The target was a ketosteroid isomerase-like protein from Actinomycetes.

Target sequence: MTSHPGDPDDEARRAIERRLDEILVAVQAVDMGRLTDFHLDSPKFSKFNDLPPWERQDFATAMRLEAEEFRSVSDIHGAFDDVKIDVFGPVAVVTAVFAFEAMAEGDRVASRTRVTAVMVDDGGDWKIAHEHLSDLPSPA

Starting binder sequence: GNTPEDRERRRLGEQLYKKWVAEVLAKHARNPRITDAEAAAKILRIKKIVKYYAENLTPEQLRELLR

Predicted structure:
Amino acid sequence: MTSHPGDPDDEARRAIERRLDEILVAVQAVDMGRLTDFHLDSPKFSKFNDLPPWERQDFATAMRLEAEEFRSVSDIHGAFDDVKIDVFGPVAVVTAVFAFEAMAEGDRVASRTRVTAVMVDDGGDWKIAHEHLSDLPSPA
Amino acid sequence: GNTPEDRERRRLGEQLYKKWVAEVLAKHARNPRITDAEAAAKILRIKKIVKYYAENLTPEQLRELLR
């Protein structure tokens, strides 16, 4: 990557990196209002989840089900691994592995999923416009 | 409790659990890259989520998830 003074892609990439950290903080704190604020409240929002319901979810459905899932557990630890951020002007594609661990009534629940997030620059604020969670394939 | 609404929430929760587990098992059967361990982990997540929903959602909200 070639960097220039004031390179807007470089600035966007750094902003998105900070946003990913903010998402983890919100998830681990179960601050679902803040987590919701990082998603684009628009008819253009969509989500495909790694658990049922698997149908395309709109903003209202996705935010309710995400919030309820995170509220169902405690001692949350989350991480984004293998992060790649590709900026295309006011749109970016983020791919990563989302690792999640928590406790639910004495049982450890955990997942590792591939995340594809399409982010948009909404007035200087990078928001998730689409996310897709899919199974992480086992190594061959 | 054991009000008629409480019983309906439990009934709908049981239906939701069965529906979602069946969907995960069907996906596992169709996709050889999903391991048994990954499927089991999803089923445990579903069990905990559905218990939370049965305790915290209205019957109408549960029926919407069953559609």

All structures and binding effects described here were computational predictions, not experimental measurements.

## Variant 1: p.Lys27Glu

Binder Lys27, in helix 1, lay against target Trp54 and formed a salt bridge with target Asp135. For this binder, p.Lys27Glu was predicted to hinder binding. The variant had no reliable bound arrangement, perhaps because glutamate brought a negative charge close to Asp135. The starting design was retained.

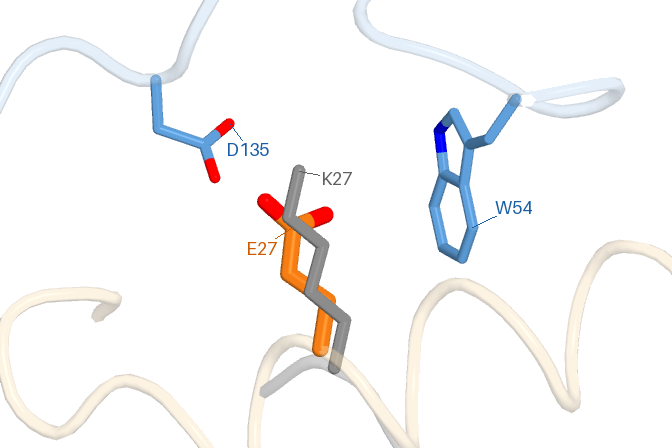
The p.Lys27Glu variant overlaid on the earlier pose near target Trp54 and Asp135, with the old side chain gray, the new one orange and target residues blue. Only one of the repeated predictions is pictured each time, with dashes for its possible hydrogen bonds; only those that persist from model to model count as bonds in the text.

## Variant 2: p.Ile34Tyr

Ile34, in a binder loop, only grazed target Asp135. Predicted affinity following p.Ile34Tyr was about the same as that of the starting design. Tyrosine rested against Asp135 and binder Ile46 reached target Pro52, but binder Arg45 lost its salt bridge to target Asp50. These changes may have cancelled out, and the substitution was not kept.

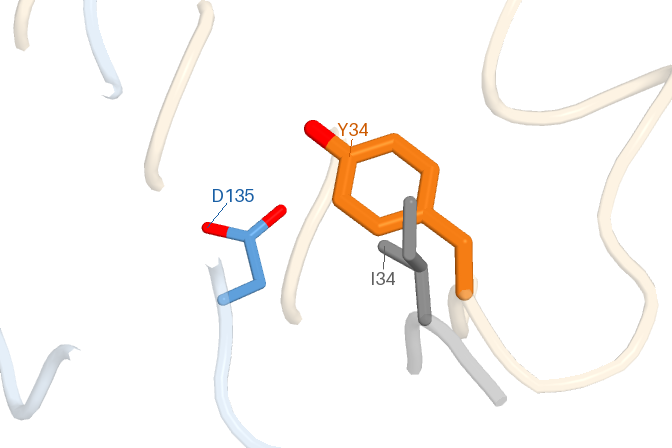
Binder p.Ile34Tyr beside target Asp135.

## Variant 3: p.Glu23Lys

Binder Glu23, in helix 1, packed against target Trp54. With p.Glu23Lys, the binder was predicted to grip the target better. Lysine kept that packing and added a salt bridge to target Glu55, so a positive charge probably suited this acidic neighbor. The binder also shifted, bringing its Trp20 against target Trp54 and its Ile46 against target Pro52. This became the best design so far.

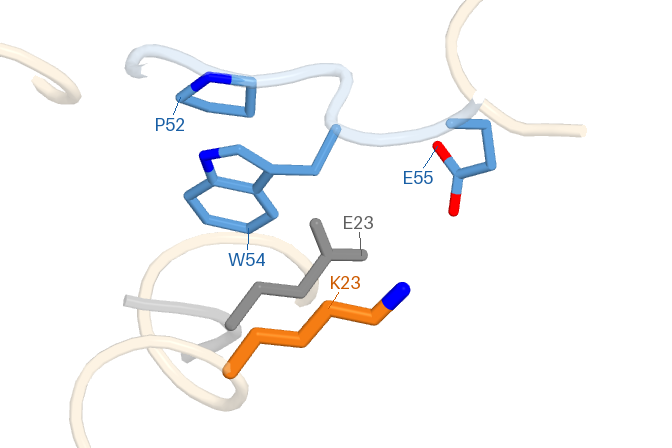
Binder p.Glu23Lys with target Pro52, Trp54 and Glu55.

## Variant 4: p.Lys42Arg

Binder Lys42, in helix 2, hydrogen-bonded to the backbone of target Asp50 and paired with target Asp135. The substitution p.Lys42Arg was predicted to hinder binding. Arginine lost the backbone bond, yet formed salt bridges with both aspartates and touched target Leu51, so the contacts did not readily explain the decline. Lysine stayed.

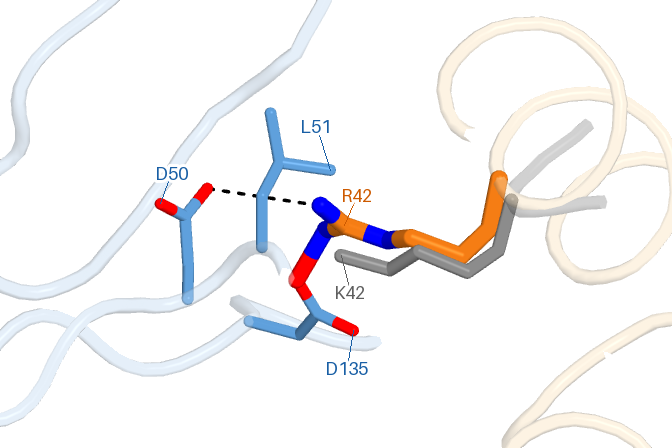
Binder p.Lys42Arg with target Asp50, Leu51 and Asp135.

## Variant 5: p.Lys48Arg

Binder Lys48, in helix 2, hydrogen-bonded to the backbone of target Ala104 and formed a salt bridge with target Asp107. Relative to the best design so far, predicted affinity decreased following p.Lys48Arg. Arginine instead hydrogen-bonded to target Ser72 and lay against Val73 and Ala104. The binder shifted, its Trp20 and Val24 left target Trp54, and its Lys42 lost the bond to target Asp50. In this sequence the new contacts apparently did not repay those losses, and the variant was set aside.

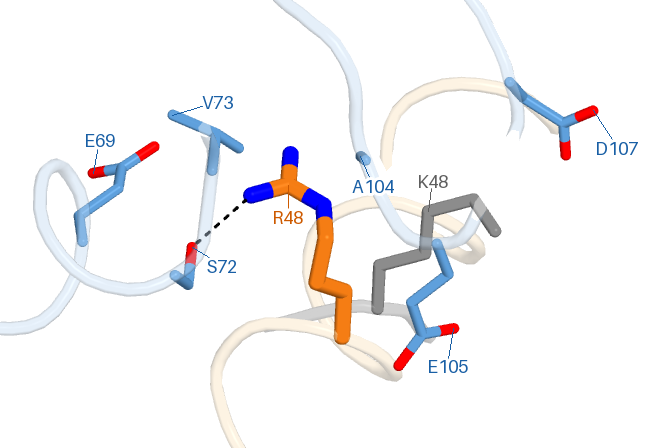
Binder p.Lys48Arg with target Ser72, Val73, Ala104 and Asp107.

## Variant 6: p.Leu65Val

The binder's Leu65, in helix 3, packed against the target's Pro53 and Leu65. With p.Leu65Val, the modelled grip was far worse. No dependable bound structure emerged. Valine, which is shorter and less favorable in helices, may have failed to reach this hydrophobic patch or unsettled the helix. Leucine was retained.

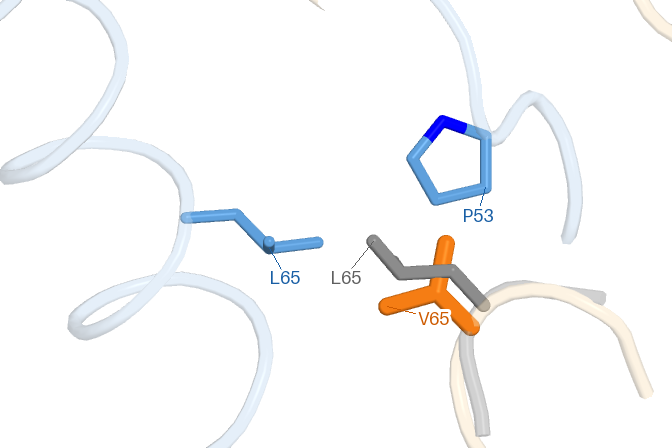
The binder's p.Leu65Val variant overlaid on the earlier pose near target Pro53 and Leu65.

## Variant 7: p.Lys42Thr

Binder Lys42 still held the backbone of target Asp50 and the carboxylate of target Asp135. For this binder, p.Lys42Thr was predicted to hinder binding. Threonine scarcely reached Asp135, and binder Lys48 lost its bond to target Ala104. Since arginine had also fared worse, the site seemed to favor lysine's particular reach and shape as well as its charge. The variant was dropped.

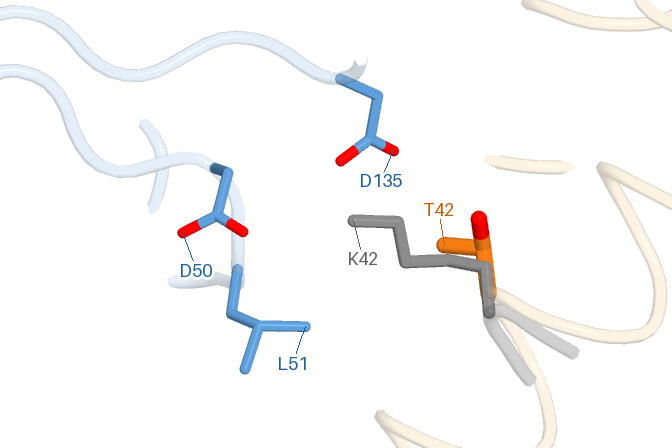
Binder p.Lys42Thr with target Asp50, Leu51 and Asp135.

## Variant 8: p.Lys51Ala

Binder Lys51, in helix 2, lay along target Glu105 and formed a salt bridge with it. Computed affinity following p.Lys51Ala fell far below that of the best design so far. The variant could not be placed on the target with confidence. Alanine offers neither charge nor reach, suggesting that the pairing with Glu105 was an important anchor. Lys51 was kept.

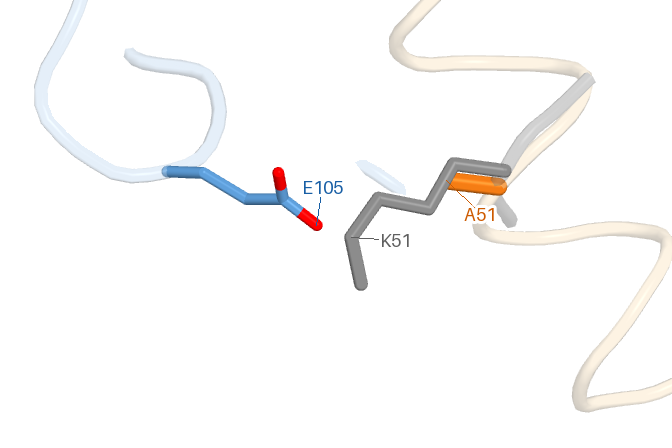
Binder p.Lys51Ala near target Glu105.

## Variant 9: p.Trp20Arg, p.Arg33Ser and p.Gln61His

Binder Trp20, in helix 1, covered target Pro52, Pro53 and Trp54. The binder's loop residue Arg33 only brushed target Pro137, as its helix 3 residue Gln61 did target Arg64. With these substitutions, the binder was predicted to grip far worse. Its position on the target became uncertain. Losing an aromatic ring stacked on prolines was a plausible cause, but no substitution was tested alone. None was kept.

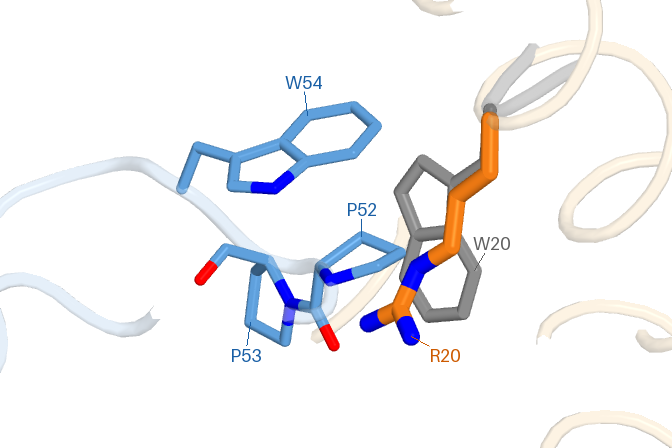
The p.Trp20Arg site of this variant, overlaid on the earlier pose near target Pro52, Pro53 and Trp54.

## Variant 10: p.Glu38Asp

Binder Glu38, in helix 2, hydrogen-bonded to the backbone and side chain of target Ser138. For this binder, p.Glu38Asp was predicted to help binding. Aspartate preserved that bonding and also packed against the serine, so the shorter side chain may have fitted more snugly here. Binder Arg45 gained contact with target Phe100 and Val109, while binder Ile46 left target Trp54. This became the best design so far.

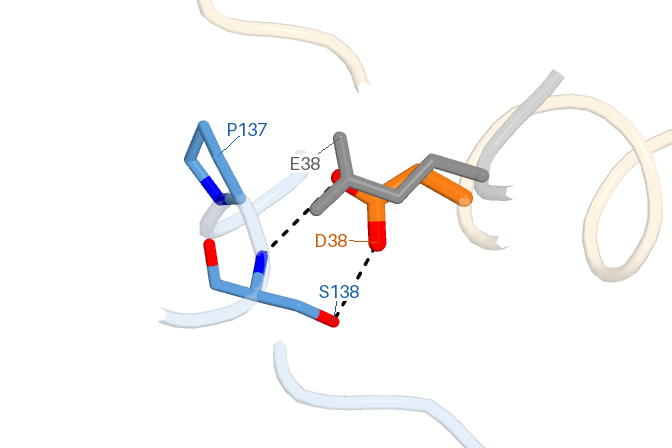
Binder p.Glu38Asp with target Pro137 and Ser138.

## Variant 11: p.Glu55Lys

The binder's Glu55, in helix 2, sat close to the like charge of target Glu105. Predicted affinity following p.Glu55Lys was maintained. Lysine removed the like-charge pairing but found no lasting partner on the target, suggesting that any repulsion had cost little. The substitution was not carried forward.

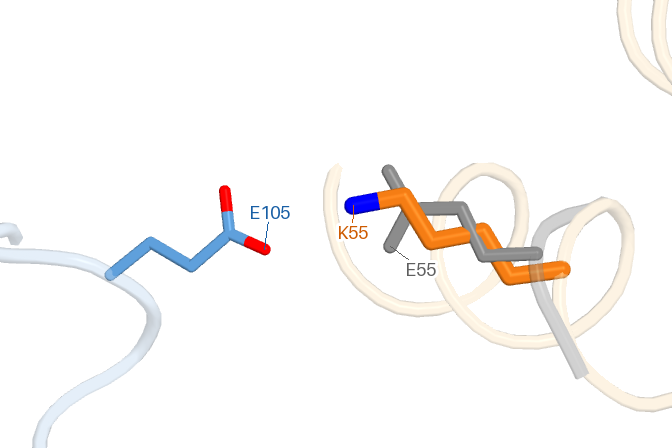
Binder p.Glu55Lys near target Glu105.

## Variant 12: p.Leu57Phe

Leu57, in the binder loop after helix 2, rested on target Glu68. With p.Leu57Phe, the modelled grip was better. Phenylalanine kept that contact and extended to target Leu65, while binder Ile46 regained target Trp54. The larger ring probably covered more nonpolar surface. This became the best design so far.

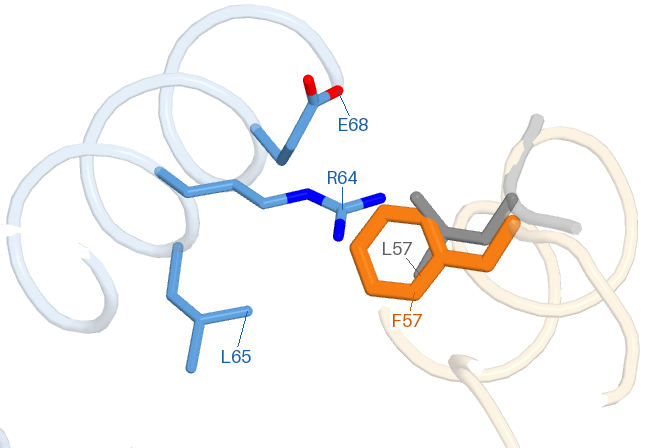
Binder p.Leu57Phe with target Arg64, Leu65 and Glu68.

## Variant 13: p.Arg33Met, p.Arg45Met and p.Tyr52Lys

Binder Arg33 lay against target Pro137. In helix 2, binder Arg45 packed on target Leu51 and Val109, and binder Tyr52 hydrogen-bonded to target Glu68 while covering Glu68, Arg71 and Ser72. Together, these substitutions were predicted to hinder binding severely. Met33 scarcely met Pro137, Met45 kept the packing without the charge, and Lys52 touched only Ser72. Losing tyrosine's broad contact may have mattered, although the effects could not be separated. The variant was discarded.

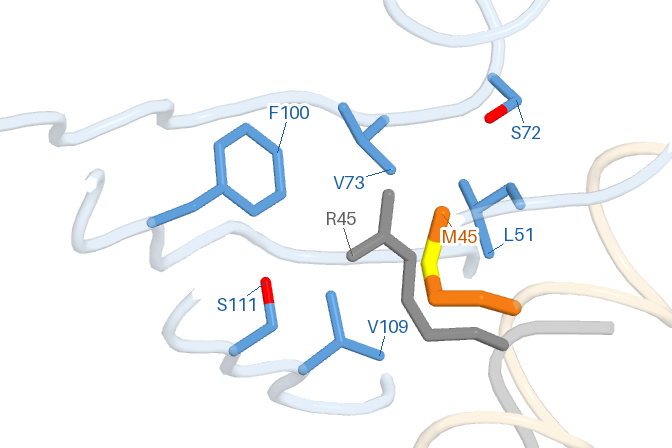
Binder p.Arg45Met with nearby target residues, including Leu51, Phe100 and Val109.

## Variant 14: p.Lys48Arg, p.Ile49Asn and p.Phe57Leu

Binder Lys48 engaged target Ala104 and Asp107, its helix 2 neighbor Ile49 lay against target Glu69, and binder Phe57 covered target Leu65 and Glu68. Following these substitutions, predicted affinity increased over the best design so far. Arg48 hydrogen-bonded to target Ser72 and packed against Ser72, Val73 and Ala104. Asn49 stayed against Glu69, and Leu57 now touched target Arg64.

Arg48 alone had fared worse and Phe57 had helped, so the gain seemed to depend on context. Polar asparagine may have suited the charged Glu69 better than isoleucine, but its effect was not isolated. The whole set was carried forward.

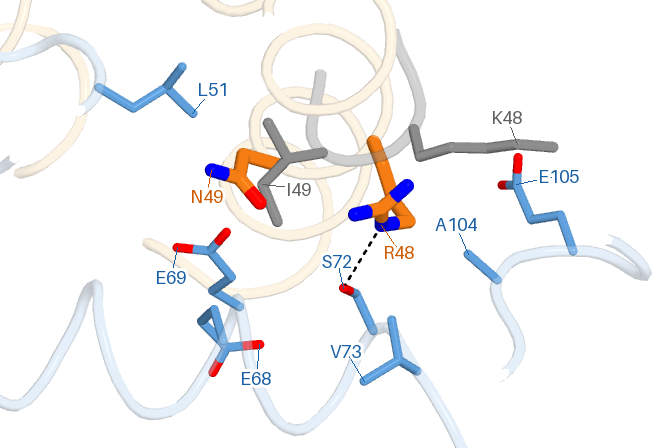
Binder p.Lys48Arg and p.Ile49Asn with target Glu69, Ser72, Val73 and Ala104.

## Variant 15: p.Arg45Tyr, p.Arg48Lys and p.Asn49Asp

Binder Arg45 now formed salt bridges with target Asp50 and Glu69 and packed on Leu51. Binder Arg48 held target Ser72, Val73 and Ala104, and binder Asn49 touched target Glu69. With these substitutions, the predicted grip was far worse. No trustworthy complex was obtained. Removing a positive charge while adding a negative one beside Glu69 probably made an unfavorable combination, though no single substitution could be blamed. None was kept.

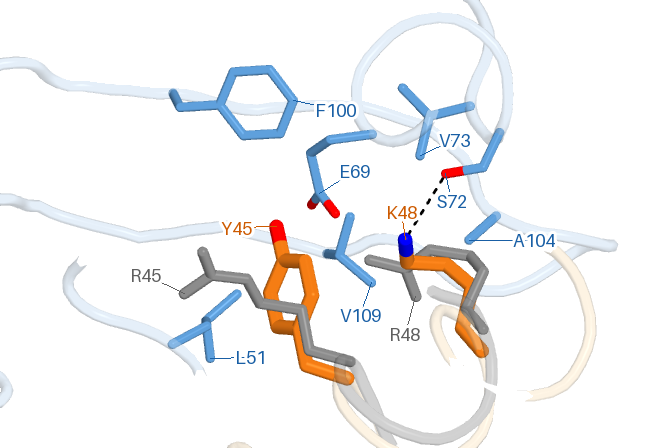
Binder p.Arg48Lys and p.Arg45Tyr with target Leu51, Glu69, Ser72, Val73 and Ala104.

## Variant 16: p.Asp38Glu

Binder Asp38 hydrogen-bonded to target Ser138. For this binder, p.Asp38Glu was predicted to be binding-neutral. Glutamate lost the bond and only skimmed target Pro137 and Ser138. Aspartate's earlier advantage therefore seemed to depend on the surrounding sequence or pose. Asp38 remained.

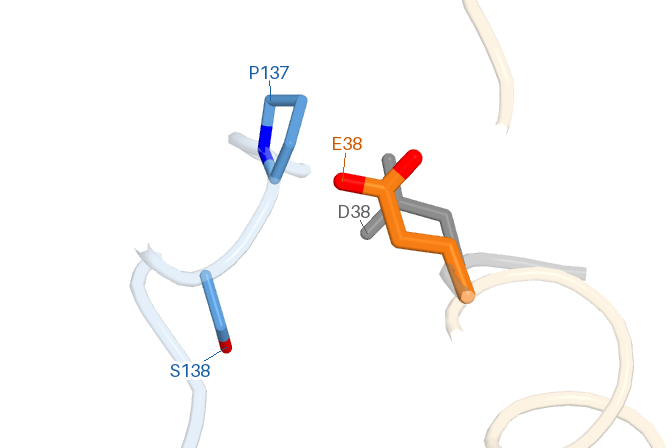
Binder p.Asp38Glu with target Pro137 and Ser138.

## Variant 17: p.Lys42Ser, p.Arg48Lys and p.Asn49Ile

Binder Lys42 packed on target Leu51 and paired with target Asp135. Binder Arg48 held target Ser72, Val73 and Ala104, and binder Asn49 met target Glu69. Following these substitutions, computed affinity decreased sharply. Ser42 hardly reached Leu51, Lys48 returned to target Ala104 and Asp107, and Ile49 stayed on Glu69. Binder Lys23 also lost its salt bridge to target Glu55. Losing Lys42 likely contributed, as with threonine, but reversing the earlier changes at 48 and 49 may also have been costly. The variant was not kept.

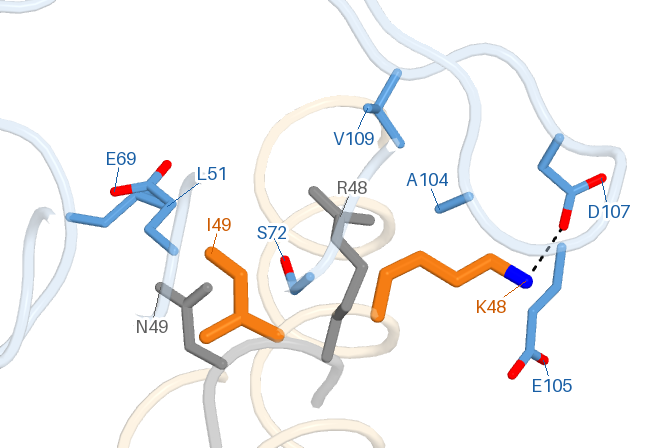
Binder p.Arg48Lys and p.Asn49Ile with target Glu69, Ser72, Ala104 and Asp107.

## Overall best design

Variant 14 was the best overall, carrying p.Glu23Lys, p.Glu38Asp, p.Lys48Arg and p.Ile49Asn relative to the start. It was predicted to bind far better than the starting design, with a confidently modelled interface.

Final binder sequence: GNTPEDRERRRLGEQLYKKWVAKVLAKHARNPRITDADAAAKILRIKRNVKYYAENLTPEQLRELLR

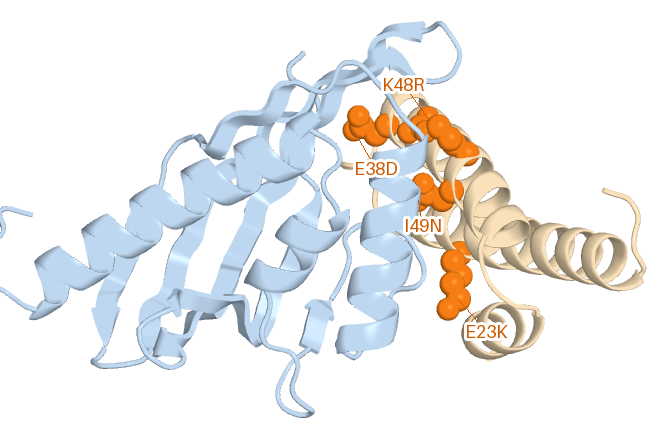
The whole final complex, with the target pale blue, the binder pale orange and the side chains that differ from the start as orange spheres.

## What the target wanted from a binder

The predictions favored long, positively charged side chains facing the target's acidic residues: binder Lys23 at Glu55, Lys42 at Asp135, Arg45 at Asp50 and Glu69, and Lys51 at Glu105. They also favored substantial nonpolar cover, with binder Trp20, Val24 and Ile46 on the target's Leu51–Pro53 loop, Lys27 along target Trp54, and binder Tyr52, Tyr53 and Leu65 on the target helix from Leu65 to Ser72. Support for Trp20, Arg45 and Tyr52 came only from contacts and combined substitutions.

Other preferences were conditional. Binder Arg48 at target Ser72 was favored only in the set that included Asn49, Asp38 helped in one background, and Phe57 helped but proved dispensable. The substitutions at binder positions 34 and 55 made little difference.

The predictions argued against acidic side chains at binder position 27 and possibly 49, against shortening binder Lys51 or Leu65, and against replacing Lys42, even with arginine.